The chemical problem at this site is how to hold on to a stretch of β-strands and loops with very mixed character. Aromatic and aliphatic side chains invite nonpolar packing, while nearby arginines and a glutamate call for suitable polar partners. Any backbone group that a binder shields from water also needs a new hydrogen bond.

The target is a bacterial protein of the peptidoglycan DD-metalloendopeptidase family, possibly just one domain of it, and the binder is an antibody Fv. Nothing here is measured at the bench: the structures and all changes in binding are computed.

Target sequence: MRSPSKWAVIAALATTAFLSGLALPTTATNATNSIGAPVWMSPLPGERPLLTGFHPQAKRGSGAPHATHMGVDFLATFGEEIRAPIDGVISFAGTVNEMPIVVLTHHDQLVLRRTTYLPATTDFAIGYPVMQGVNFARVAPRFHCARPCLHWGERIGARYANPMKHLGQAVLLPRFS

Starting Fv: VH: QVQLVQSGAEVKKPGSSVKVSCKASGGTISNLPISWVRQAPGQGLEWMGWILSIIGATNYAQKFQGRVIITADESSNTAYMELNSLKSEDTAVYYCAKGHGYNGPKGGIIDFYGLDIWGQGTMVTVSS VL: DIVLTQTPLSLPVSLGDQASISCRSSQSVDNEDERTYLHWYLQKPGQSPKLLIYKVSNRFSGVPDRFSGSGSGTDFTLKISRVEAEDLGVYFCSQSTSSMYQTFGAGTKLELK

A model of the two together, with the target as the first chain:
């Protein structure tokens, strides 16, 4: 066998994040957007099954153990267009261990934010600015799931974050208290 | 053209740690696949690990797993290699080096075709 | 792990000689769709290594055409058609698997007789 699994490089990043079982505040999604902060779009249109959620660390004491997963996997099909969730710049496009990967860098005032798309290819040059909602990439015919899927990841600096948290703010009906 | 300039020589006691820096110019460190390679006096080259921080990827040679930490800091355009629990056998010149390859605009393939740009090396001497 | 075995470890030559250096891998590098690449480096005394040949046979920019690489499977060769004084030093072969890890041969010292 060659070196460790081709996906160990990407999965190794998954194991550097430390998340305790802290009870996060369950804040209802506000009906209003903050001024100057864009509302995120899903990178794939329509209602879309989430095959695998964000699991930065296997939880001790949970019923069934689960593997670490540093993004989310959406059901997808080969050739589907991927749209930018917020304004960004294509900062990486290429293949690492035969997995095609596209990365957007987002200019957030306070943080260095990146979103990662795999399996994905792009026809745009590195450095190309992409506005929210604009198709910038396509789902490539290389699968890391049991079914065709698109992995969507978010990093803030070196730390992984759950990109799905931004969608609850963008697409949910307002809560009326 | 990318250039890699490393921090200066260090003398360390056994059991301590060393952190060698590798500053890039002519390119952005996060977009460069950076390897660390060491060479003990009179010996061959030994690959230690690799980082490509734009995709959040690191990988380490099994021999150094648990002792080596490779990082990159975009604000200073610098990569780092930290080696812990030093022994006299860790006396070596430590090189950073950039992978040769192309990060194409049309979803091209990044293949690391060897190490095309090398830092000048940093001598680390571990002595009691 | 892929082990690279270089022969000879020392190669005494006269200037103008043809030189040939062998690198053998412990596993076939041609049997995989992964881009497992075999490369050659020269390290002159007191200098960092320099890339000569990448992906078996491709000369890196600025490398003279007297250097050539060949091979397939487990057997790879670096040839120097006419050795010049600036060619003296230690030659390393190396292989890489899409930046997962790299291994190096032990080196071949090309030196004057």
């Amino acid at each position: 066998m060659r070196s460790p699994s081709k996906w160990a490089v990407i999965a190794a990043l998954a194991t550097t994040a430390f998340l305790s079982g802290l009870a996060l505040p369950t804040t209802a999604t506000n009906a209003t957007n903050s001024i100057g902060a864009p509302v995120w779009m899903s990178p794939l249109p329509g209602e879309r099954p989430l095959l695998t959620g964000f699991h930065p660390q296997a939880k001790r004491g949970s019923g069934a153990p689960h593997a670490t997963h540093m993004g989310v996997d959406f059901l997808a099909t080969f050739g589907e267009e991927i749209r930018a969730p917020i304004d960004g710049v294509i900062s990486f496009a290429g293949t690492v261990n035969e997995m095609p990967i596209v990365v957007l860098t987002h200019h957030d005032q306070l943080v260095l934010r990146r979103t990662t798309y795999l399996p994905a290819t792009t026809d745009f040059a590195i450095g190309y600015p992409v506005m929210q909602g604009v198709n910038f990439a396509r789902v490539a015919p290389r699968f890391h799931c049991a079914r065709p899927c698109l992995h969507w990841g978010e990093r803030i600096g070196a730390r992984y974050a759950n990109p799905m948290k931004h969608l609850g703010q963008a697409v949910l009906l307002p809560r009326f208290s | 053209q990318v250039q890699l300039v490393q921090s200066g020589a260090e003398v360390k006691k056994p059991g301590s740690s060393v952190k060698v820096s590798c500053k890039a110019s002519g390119g952005t460190i996060s977009n460069l696949p950076i390897s660390w390679v060491r060479q003990a006096p009179g010996q061959g080259l030994e690959w230690m690990g690799w980082i490509l921080s734009i995709i959040g990827a690191t990988n380490y040679a099994q021999k150094f797993q648990g002792r080596v930490i490779i990082t990159a800091d975009e604000s200073s355009n610098t990569a780092y290699m930290e080696l812990n629990s030093l022994k006299s056998e860790d006396t070596a010149v430590y090189y950073c080096a950039k992978g040769h390859g192309y990060n194409g605009p049309k979803g091209g393939i990044i293949d690391f075709y060897g190490l095309d740009i090398w830092g000048q090396g940093t001598m680390v001497t571990v002595s009691s | 792990d892929i082990v690279l075995t270089q022969t000879p470890l020392s190669l005494p030559v006269s200037l103008g000689d043809q030189a040939s250096i062998s690198c053998r891998s412990s596993q076939s590098v041609d049997n995989e769709d992964e881009r497992t690449y075999l490369h050659w480096y020269l390290q002159k005394p007191g200098q960092s290594p320099k890339l000569l040949i990448y992906k078996v046979s491709n000369r890196f920019s600025g490398v003279p055409d007297r250097f050539s690489g060949s091979g397939s499977g487990t057997d790879f060769t670096l040839k120097i058609s006419r050795v010049e004084a600036e060619d003296l030093g230690v030659y390393f072969c190396s292989q890489s698997t899409s930046s997962m890890y790299q291994t190096f041969g032990a080196g071949t010292k090309l030196e004057l007789k």

H: and L: mark the binder's heavy and light chains, and residues without a prefix are the target's. Numbering is sequential along each chain rather than by an antibody scheme. Each variant is compared with the parent sequence, meaning the best design up to that point.

## Variant 1: H:S53R/H:G108W/L:D33G

H:Ser53 in CDR-H2 hydrogen-bonds through its backbone to Arg155. H:Gly108 in CDR-H3 grazes Ala93, Gly94 and Thr95, and L:Asp33 in CDR-L1 brushes Glu98. Against the parent sequence, these edits sharply lower predicted affinity.

In a shifted pose, H:Arg53 keeps its bond and reaches Gly157 and Ala158, but sits close to Arg114 and Arg155. H:Trp108 packs on Phe92 and pairs with the backbone of Ala93 and Thr95, while H:Leu52 loses Phe92 and L:Gly33 has no steady contact. Repulsion among the arginines is a plausible cost, though the edits cannot be separated.

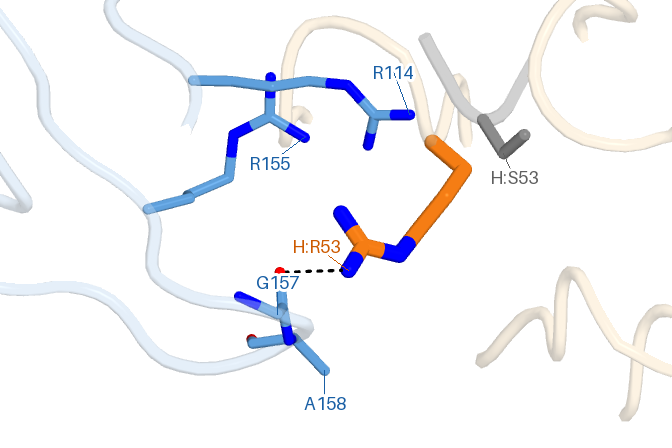
H:S53R with target Arg114, Arg155, Gly157 and Ala158; in the close-ups, old side chains are gray, new ones orange and target residues blue. Only one of the repeated predictions is pictured each time, with dashes for its possible hydrogen bonds; the text follows the consensus of the predictions, so the two can differ.

## Variant 2: H:G107S

H:Gly107 in CDR-H3 lies lightly against Ala93 and Thr122. Predicted affinity following this edit turns out lower.

The pose moves, and serine only brushes Thr122. The contacts explain little, but the loop may need a backbone conformation that glycine adopts more easily.

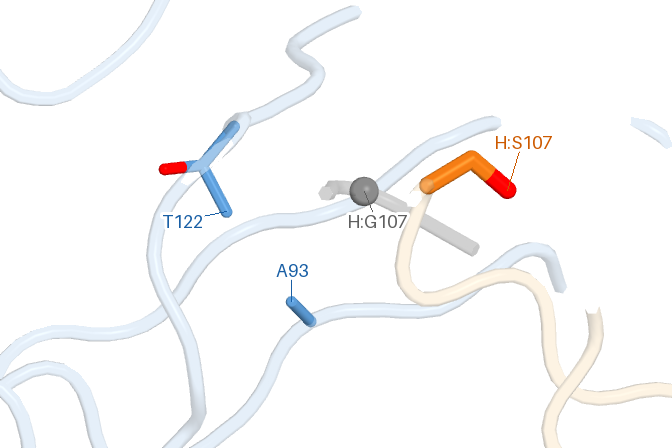
H:G107S beside target Ala93 and Thr122.

## Variant 3: H:I54V

H:Ile54 in CDR-H2 packs against Phe92 and Arg114, and its backbone hydrogen-bonds to Arg155. In this binder, valine is predicted to reduce binding.

Both packing partners remain, but the Arg155 bond disappears. Isoleucine's extra carbon may help seat the loop where its backbone can reach that arginine.

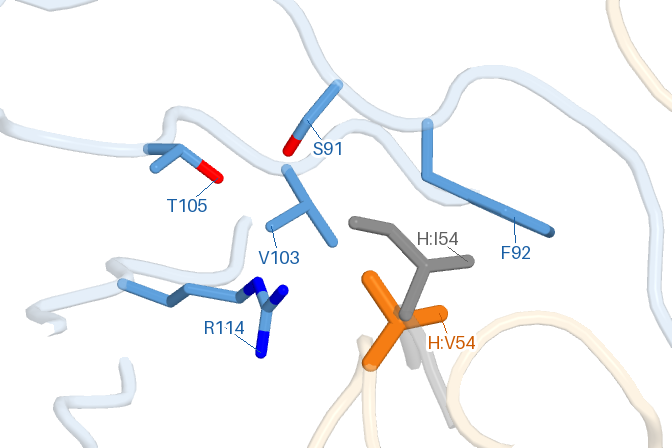
H:I54V among target Ser91, Phe92, Val103, Thr105 and Arg114.

## Variant 4: H:I110N

H:Ile110 in CDR-H3 rests on Phe92. The H:I110N variant is expected to keep roughly the affinity of the parent sequence, which stays in place.

The pose adjusts, leaving asparagine in faint contact with Thr95. This particular contact with Phe92 seems dispensable, perhaps because CDR-H2 also covers the ring.

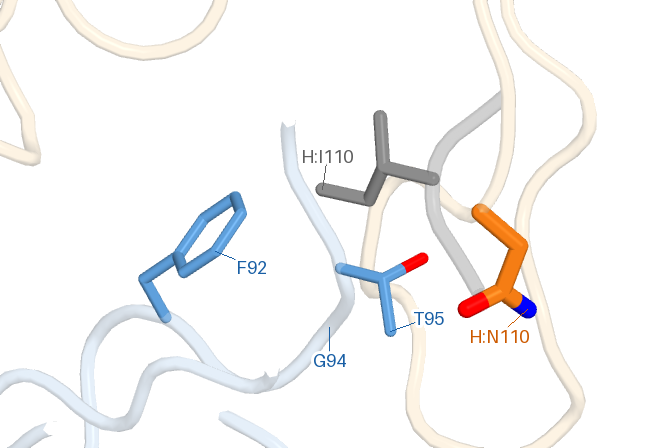
H:I110N near target Phe92, Gly94 and Thr95.

## Variant 5: H:S30D/H:N59L/H:I110H

H:Ser30 in CDR-H1 just reaches Arg114, H:Asn59 in CDR-H2 has no steady partner, and H:Ile110 lies on Phe92. For this variant, the modelled strength of binding persists, and the edits are not kept.

With the pose shifted, H:Asp30 forms a salt bridge to Arg114, H:Leu59 stays out of contact and H:His110 grazes Thr95. The bridge may add little because framework residue H:Glu74 already pairs with Arg114 in the parent sequence, or the other edits may offset it.

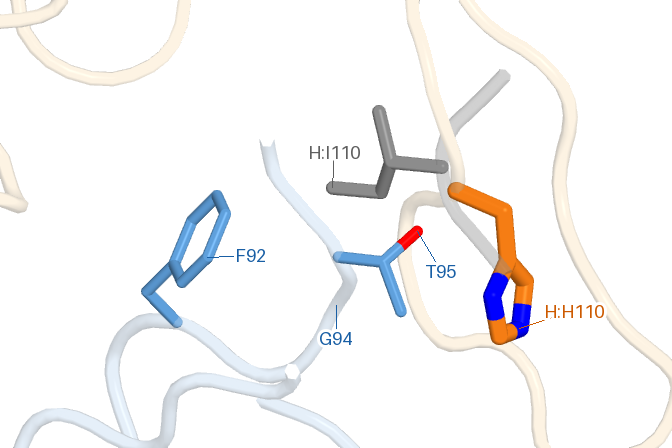
H:I110H near target Phe92, Gly94 and Thr95.

## Variant 6: H:S30E/H:N59E/H:N103W

H:Ser30 and H:Asn59 start as before, while H:Asn103 in CDR-H3 skims Phe92, Ala93, Gly94 and Ile126. Predicted affinity after these edits: greatly reduced.

H:Glu30 only brushes Arg114, and H:Glu59 finds no partner. H:Trp103 packs on Phe92 while H:Leu52 loses it. As in variant 1, a new tryptophan may be displacing a useful contact, although the added charges could also matter.

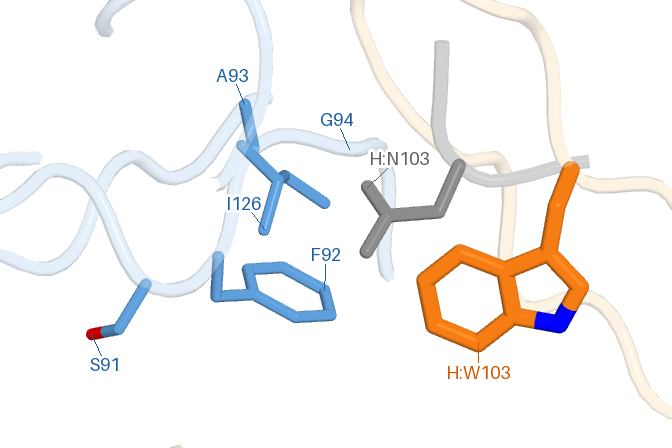
H:N103W with target Ser91, Phe92, Ala93, Gly94 and Ile126.

## Variant 7: H:P105G

H:Pro105 in CDR-H3 shares a backbone-to-backbone hydrogen bond with Ala125. Relative to the parent sequence, glycine keeps predicted affinity near baseline and is not adopted.

It makes no lasting contact, which suggests that neither this bond nor proline's rigidity contributes much.

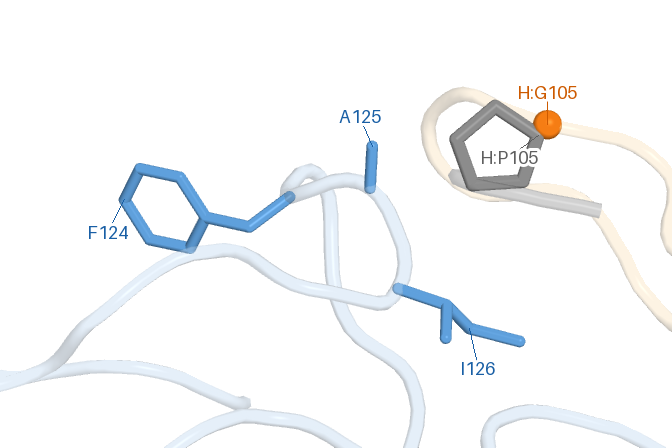
H:P105G beside target Phe124, Ala125 and Ile126.

## Variant 8: H:I55L

H:Ile55 in CDR-H2 sits against the nonpolar patch of Phe92, Val96 and Ile101. Computed affinity following this edit comes out essentially unchanged, so the parent sequence stands.

Leucine keeps Phe92 and Ile101, gives up Val96 and gains a hydrogen bond from its backbone to Tyr160. The patch apparently accepts either branching pattern at this size.

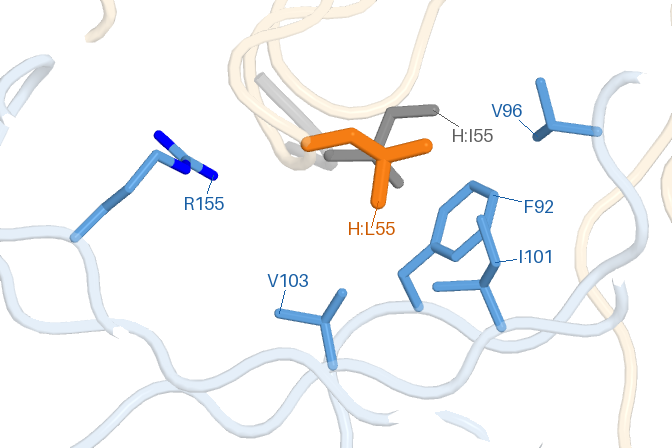
H:I55L with target Phe92, Val96, Ile101, Val103 and Arg155.

## Variant 9: H:S53G/H:P105M/H:I109F

H:Ser53 and H:Pro105 make backbone bonds to Arg155 and Ala125, respectively, and H:Ile109 in CDR-H3 leans on Thr95. Together, these edits are predicted to weaken binding severely.

No reliable pose emerges, so there are no new contacts to read. A looser CDR-H2 or a crowded CDR-H3 could be responsible, but both are guesses.

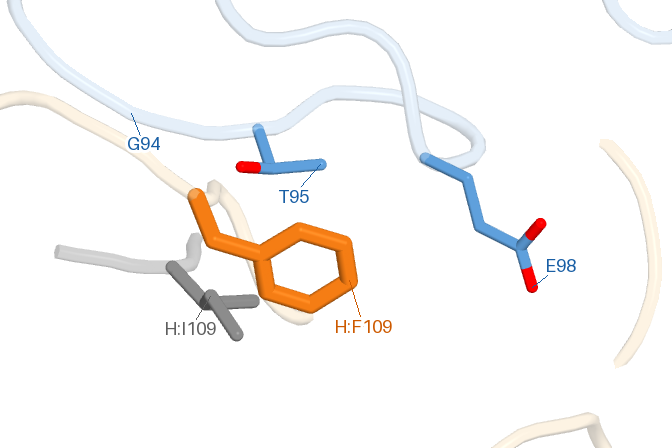
H:I109F near target Gly94, Thr95 and Glu98, with the variant laid onto the earlier design's pose.

## Variant 10: L:T97E

L:Thr97 in CDR-L3 has a glancing contact with target Asn97. This variant should, by prediction, retain about the same affinity, and it is set aside.

After a shift in pose, the glutamate brushes Lys6 without forming a salt bridge. The position is probably too peripheral for the charge to count.

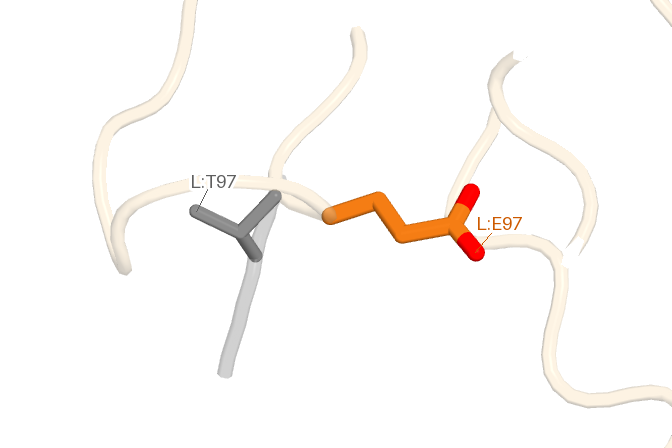
L:T97E, with the old binder laid onto the new pose and no target residue near enough to draw.

## Variant 11: L:D33Y

L:Asp33 sits at the fringe of Glu98, one carboxylate near another. For the L:D33Y variant, the predicted strength of binding grows, and it becomes the parent sequence.

The pose shifts, tyrosine packs against Glu98 and Arg142, and L:Arg35 also settles on Glu98. Trading a like charge for a broad, neutral ring likely suits this acidic spot. Variant 1 also removes the charge, but its other edits obscure any benefit.

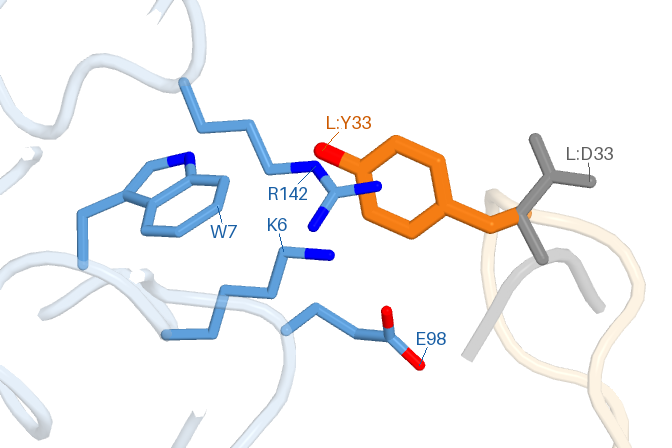
L:D33Y with target Lys6, Trp7, Glu98 and Arg142.

## Variant 12: H:G56L

In the new parent sequence, H:Gly56 of CDR-H2 hydrogen-bonds through its backbone to Tyr160. Modelled affinity after this edit: far lower.

The complex no longer settles into a trustworthy pose. Leucine may lack room here, or may strain a turn that relies on glycine.

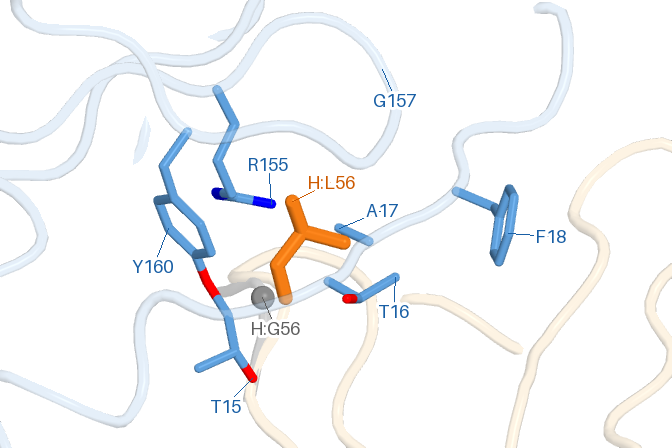
H:G56L laid onto the earlier design's pose, with target Thr15, Thr16, Ala17, Phe18, Arg155, Gly157 and Tyr160.

## Variant 13: H:I54L/H:I55S/L:Y37I

H:Ile54 now packs on Ser91, Phe92 and Arg114 and bonds to Arg155. H:Ile55 covers Phe92, Val96 and Ile101, and L:Tyr37 in CDR-L1 hydrogen-bonds to Glu98. With the parent sequence as the baseline, the three edits cut predicted affinity steeply.

No pose is dependable enough to interpret. Serine on the nonpolar patch is a natural suspect, but the variant also reshapes H:54 and removes the tyrosine hydroxyl.

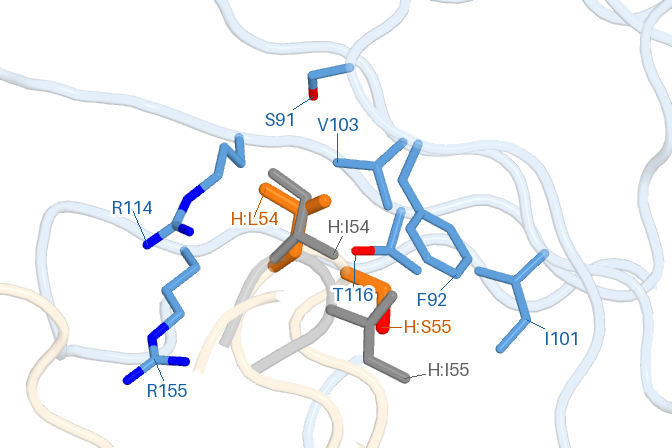
H:I54L/H:I55S with target Ser91, Phe92, Ile101, Val103, Arg114, Thr116 and Arg155.

## Variant 14: H:I55L/H:G108N/H:I109N

H:Ile55 lies on its nonpolar patch, H:Gly108 skims Ala93 and Gly94, and H:Ile109 rests on Thr95. Predicted affinity following these edits turns out higher, and all three are carried forward.

H:Leu55 holds Phe92 and Ile101. In a shifted pose, H:Asn108 packs on Asp123 and bonds to its backbone, while H:Asn109 packs on Ala93 and Thr121 and bonds to the Thr122 backbone. H:Ile110 now pairs backbone to backbone with Ala93 and Thr95, and H:Asp111 bonds to Thr95.

Asparagine's amide both donates and accepts hydrogen bonds, so the pair may anchor CDR-H3 alongside the target strand. Since H:I55L alone is neutral in the earlier parent sequence, the asparagines are the likelier source of the gain, though neither is tested alone.

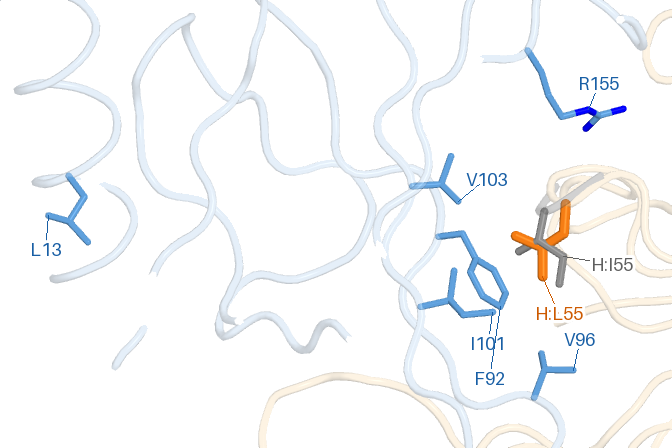
H:I55L with target Leu13, Phe92, Val96, Ile101, Val103 and Arg155.

## Variant 15: H:L52H

H:Leu52 in CDR-H2 packs against Phe92. In this binder, histidine is predicted to reduce binding drastically.

No convincing pose remains. A flat, polar ring probably fits poorly where leucine meets the phenyl group, in keeping with the loss of this contact in variants 1 and 6.

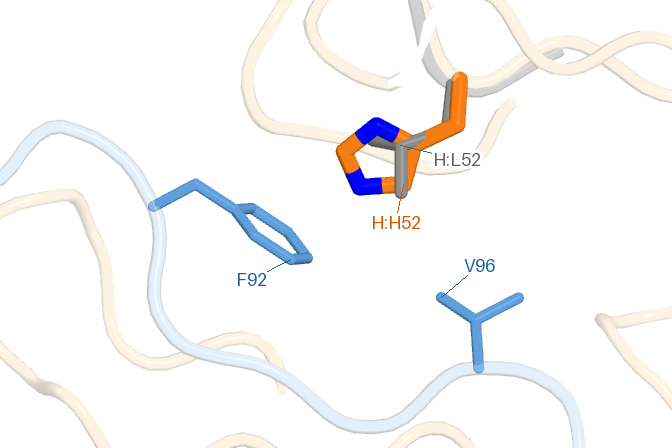
H:L52H beside target Phe92 and Val96, with the variant laid onto the earlier design's pose.

## Variant 16: H:L55V/H:N108R/H:N109S

H:Leu55 contacts Phe92 and Ile101, while the two asparagines hold the loop from Thr121 to Asp123, with H:Asn109 also on Ala93. This variant is expected to lose a great deal of affinity.

The pose changes, and H:Val55 still packs, even adding Val103. H:Arg108 merely grazes Ala93 and Ile126, and H:Ser109 skims Ala93 through Thr95. H:Ile110 loses its backbone pairing, and H:Asp111 ends up near the like charge of Glu98. This points to the lost CDR-H3 network as the main cost, without clearing valine.

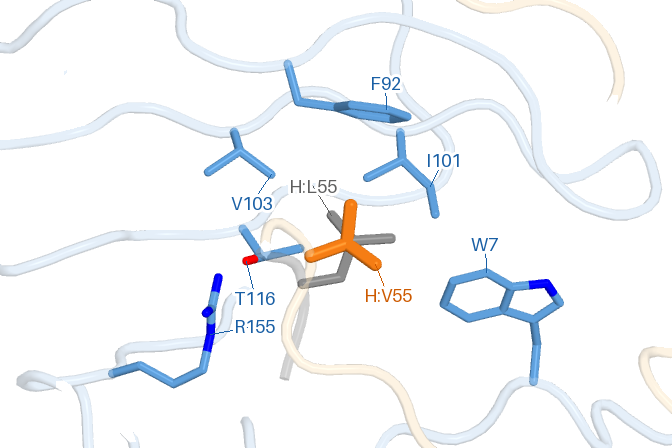
H:L55V with target Trp7, Phe92, Ile101, Val103, Thr116 and Arg155, the old binder laid onto the new pose.

## Variant 17: L:Y101I

L:Tyr101 in CDR-L3 has no steady contact with the target. For the L:Y101I variant, the computed strength of binding grows, and the edit is kept.

Isoleucine makes no steady contact either. Elsewhere, H:Asn109 gains a bond to the Gly94 backbone, while L:Asn31, L:Tyr33 and L:Tyr37 all let go of Glu98. These contacts do not clearly explain the gain, which may come indirectly from how the loops pack together.

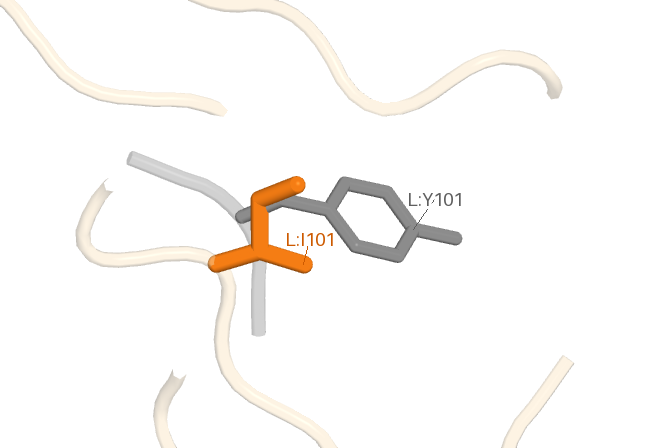
L:Y101I, with no target residue close enough to be drawn.

## What this target wants

The best design overall is variant 17, carrying H:I55L/H:G108N/H:I109N and L:D33Y/L:Y101I. It is predicted to bind far better than the starting Fv, with a confidently modelled interface.

Final Fv: VH: QVQLVQSGAEVKKPGSSVKVSCKASGGTISNLPISWVRQAPGQGLEWMGWILSILGATNYAQKFQGRVIITADESSNTAYMELNSLKSEDTAVYYCAKGHGYNGPKGNNIDFYGLDIWGQGTMVTVSS VL: DIVLTQTPLSLPVSLGDQASISCRSSQSVDNEYERTYLHWYLQKPGQSPKLLIYKVSNRFSGVPDRFSGSGSGTDFTLKISRVEAEDLGVYFCSQSTSSMIQTFGAGTKLELK

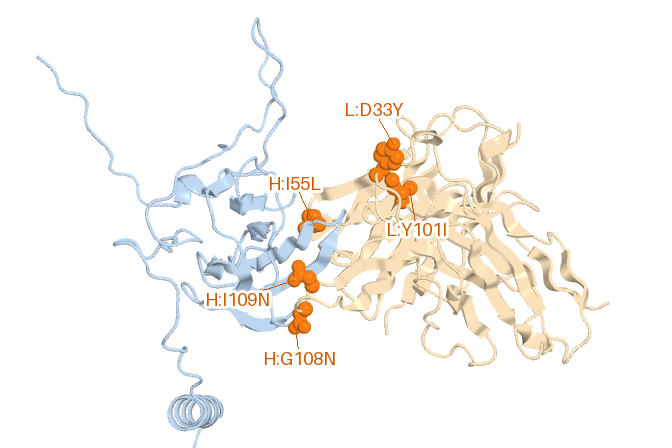
The whole final complex, with the target pale blue, the binder pale orange and side chains that differ from the start as orange spheres.

The predictions favor aliphatic packing around Phe92, with leucine at H:52, isoleucine at H:54 and leucine or isoleucine at H:55. H:Phe112 joins them on the ring, and H:Trp50 and L:Met100 cover Val96. Alongside, the backbones of H:Ser53 and H:Ile54 bond to Arg155, and H:Glu74 pairs with Arg114.

In CDR-H3 they favor hydrogen bonds to the target's backbone. Asparagines at H:108 and H:109 engage Gly94 and the loop from Ala120 to Asp123, while H:110 pairs with Ala93 and Thr95. On the light chain, L:Arg35 forms a salt bridge with Glu98, and L:Ser98 and L:Ser99 meet Asn97. Tyrosine is preferred to aspartate at L:33, and isoleucine to tyrosine at L:101, although neither is a steady contact in the final model.

The single edits argue against replacing H:Gly56 or H:Gly107, shortening H:Ile54 or putting histidine at H:52. More tentatively, the combined edits warn against positive charge beside Arg114 and Arg155, negative charge beside Glu98, and tryptophans that take Phe92 away from H:Leu52.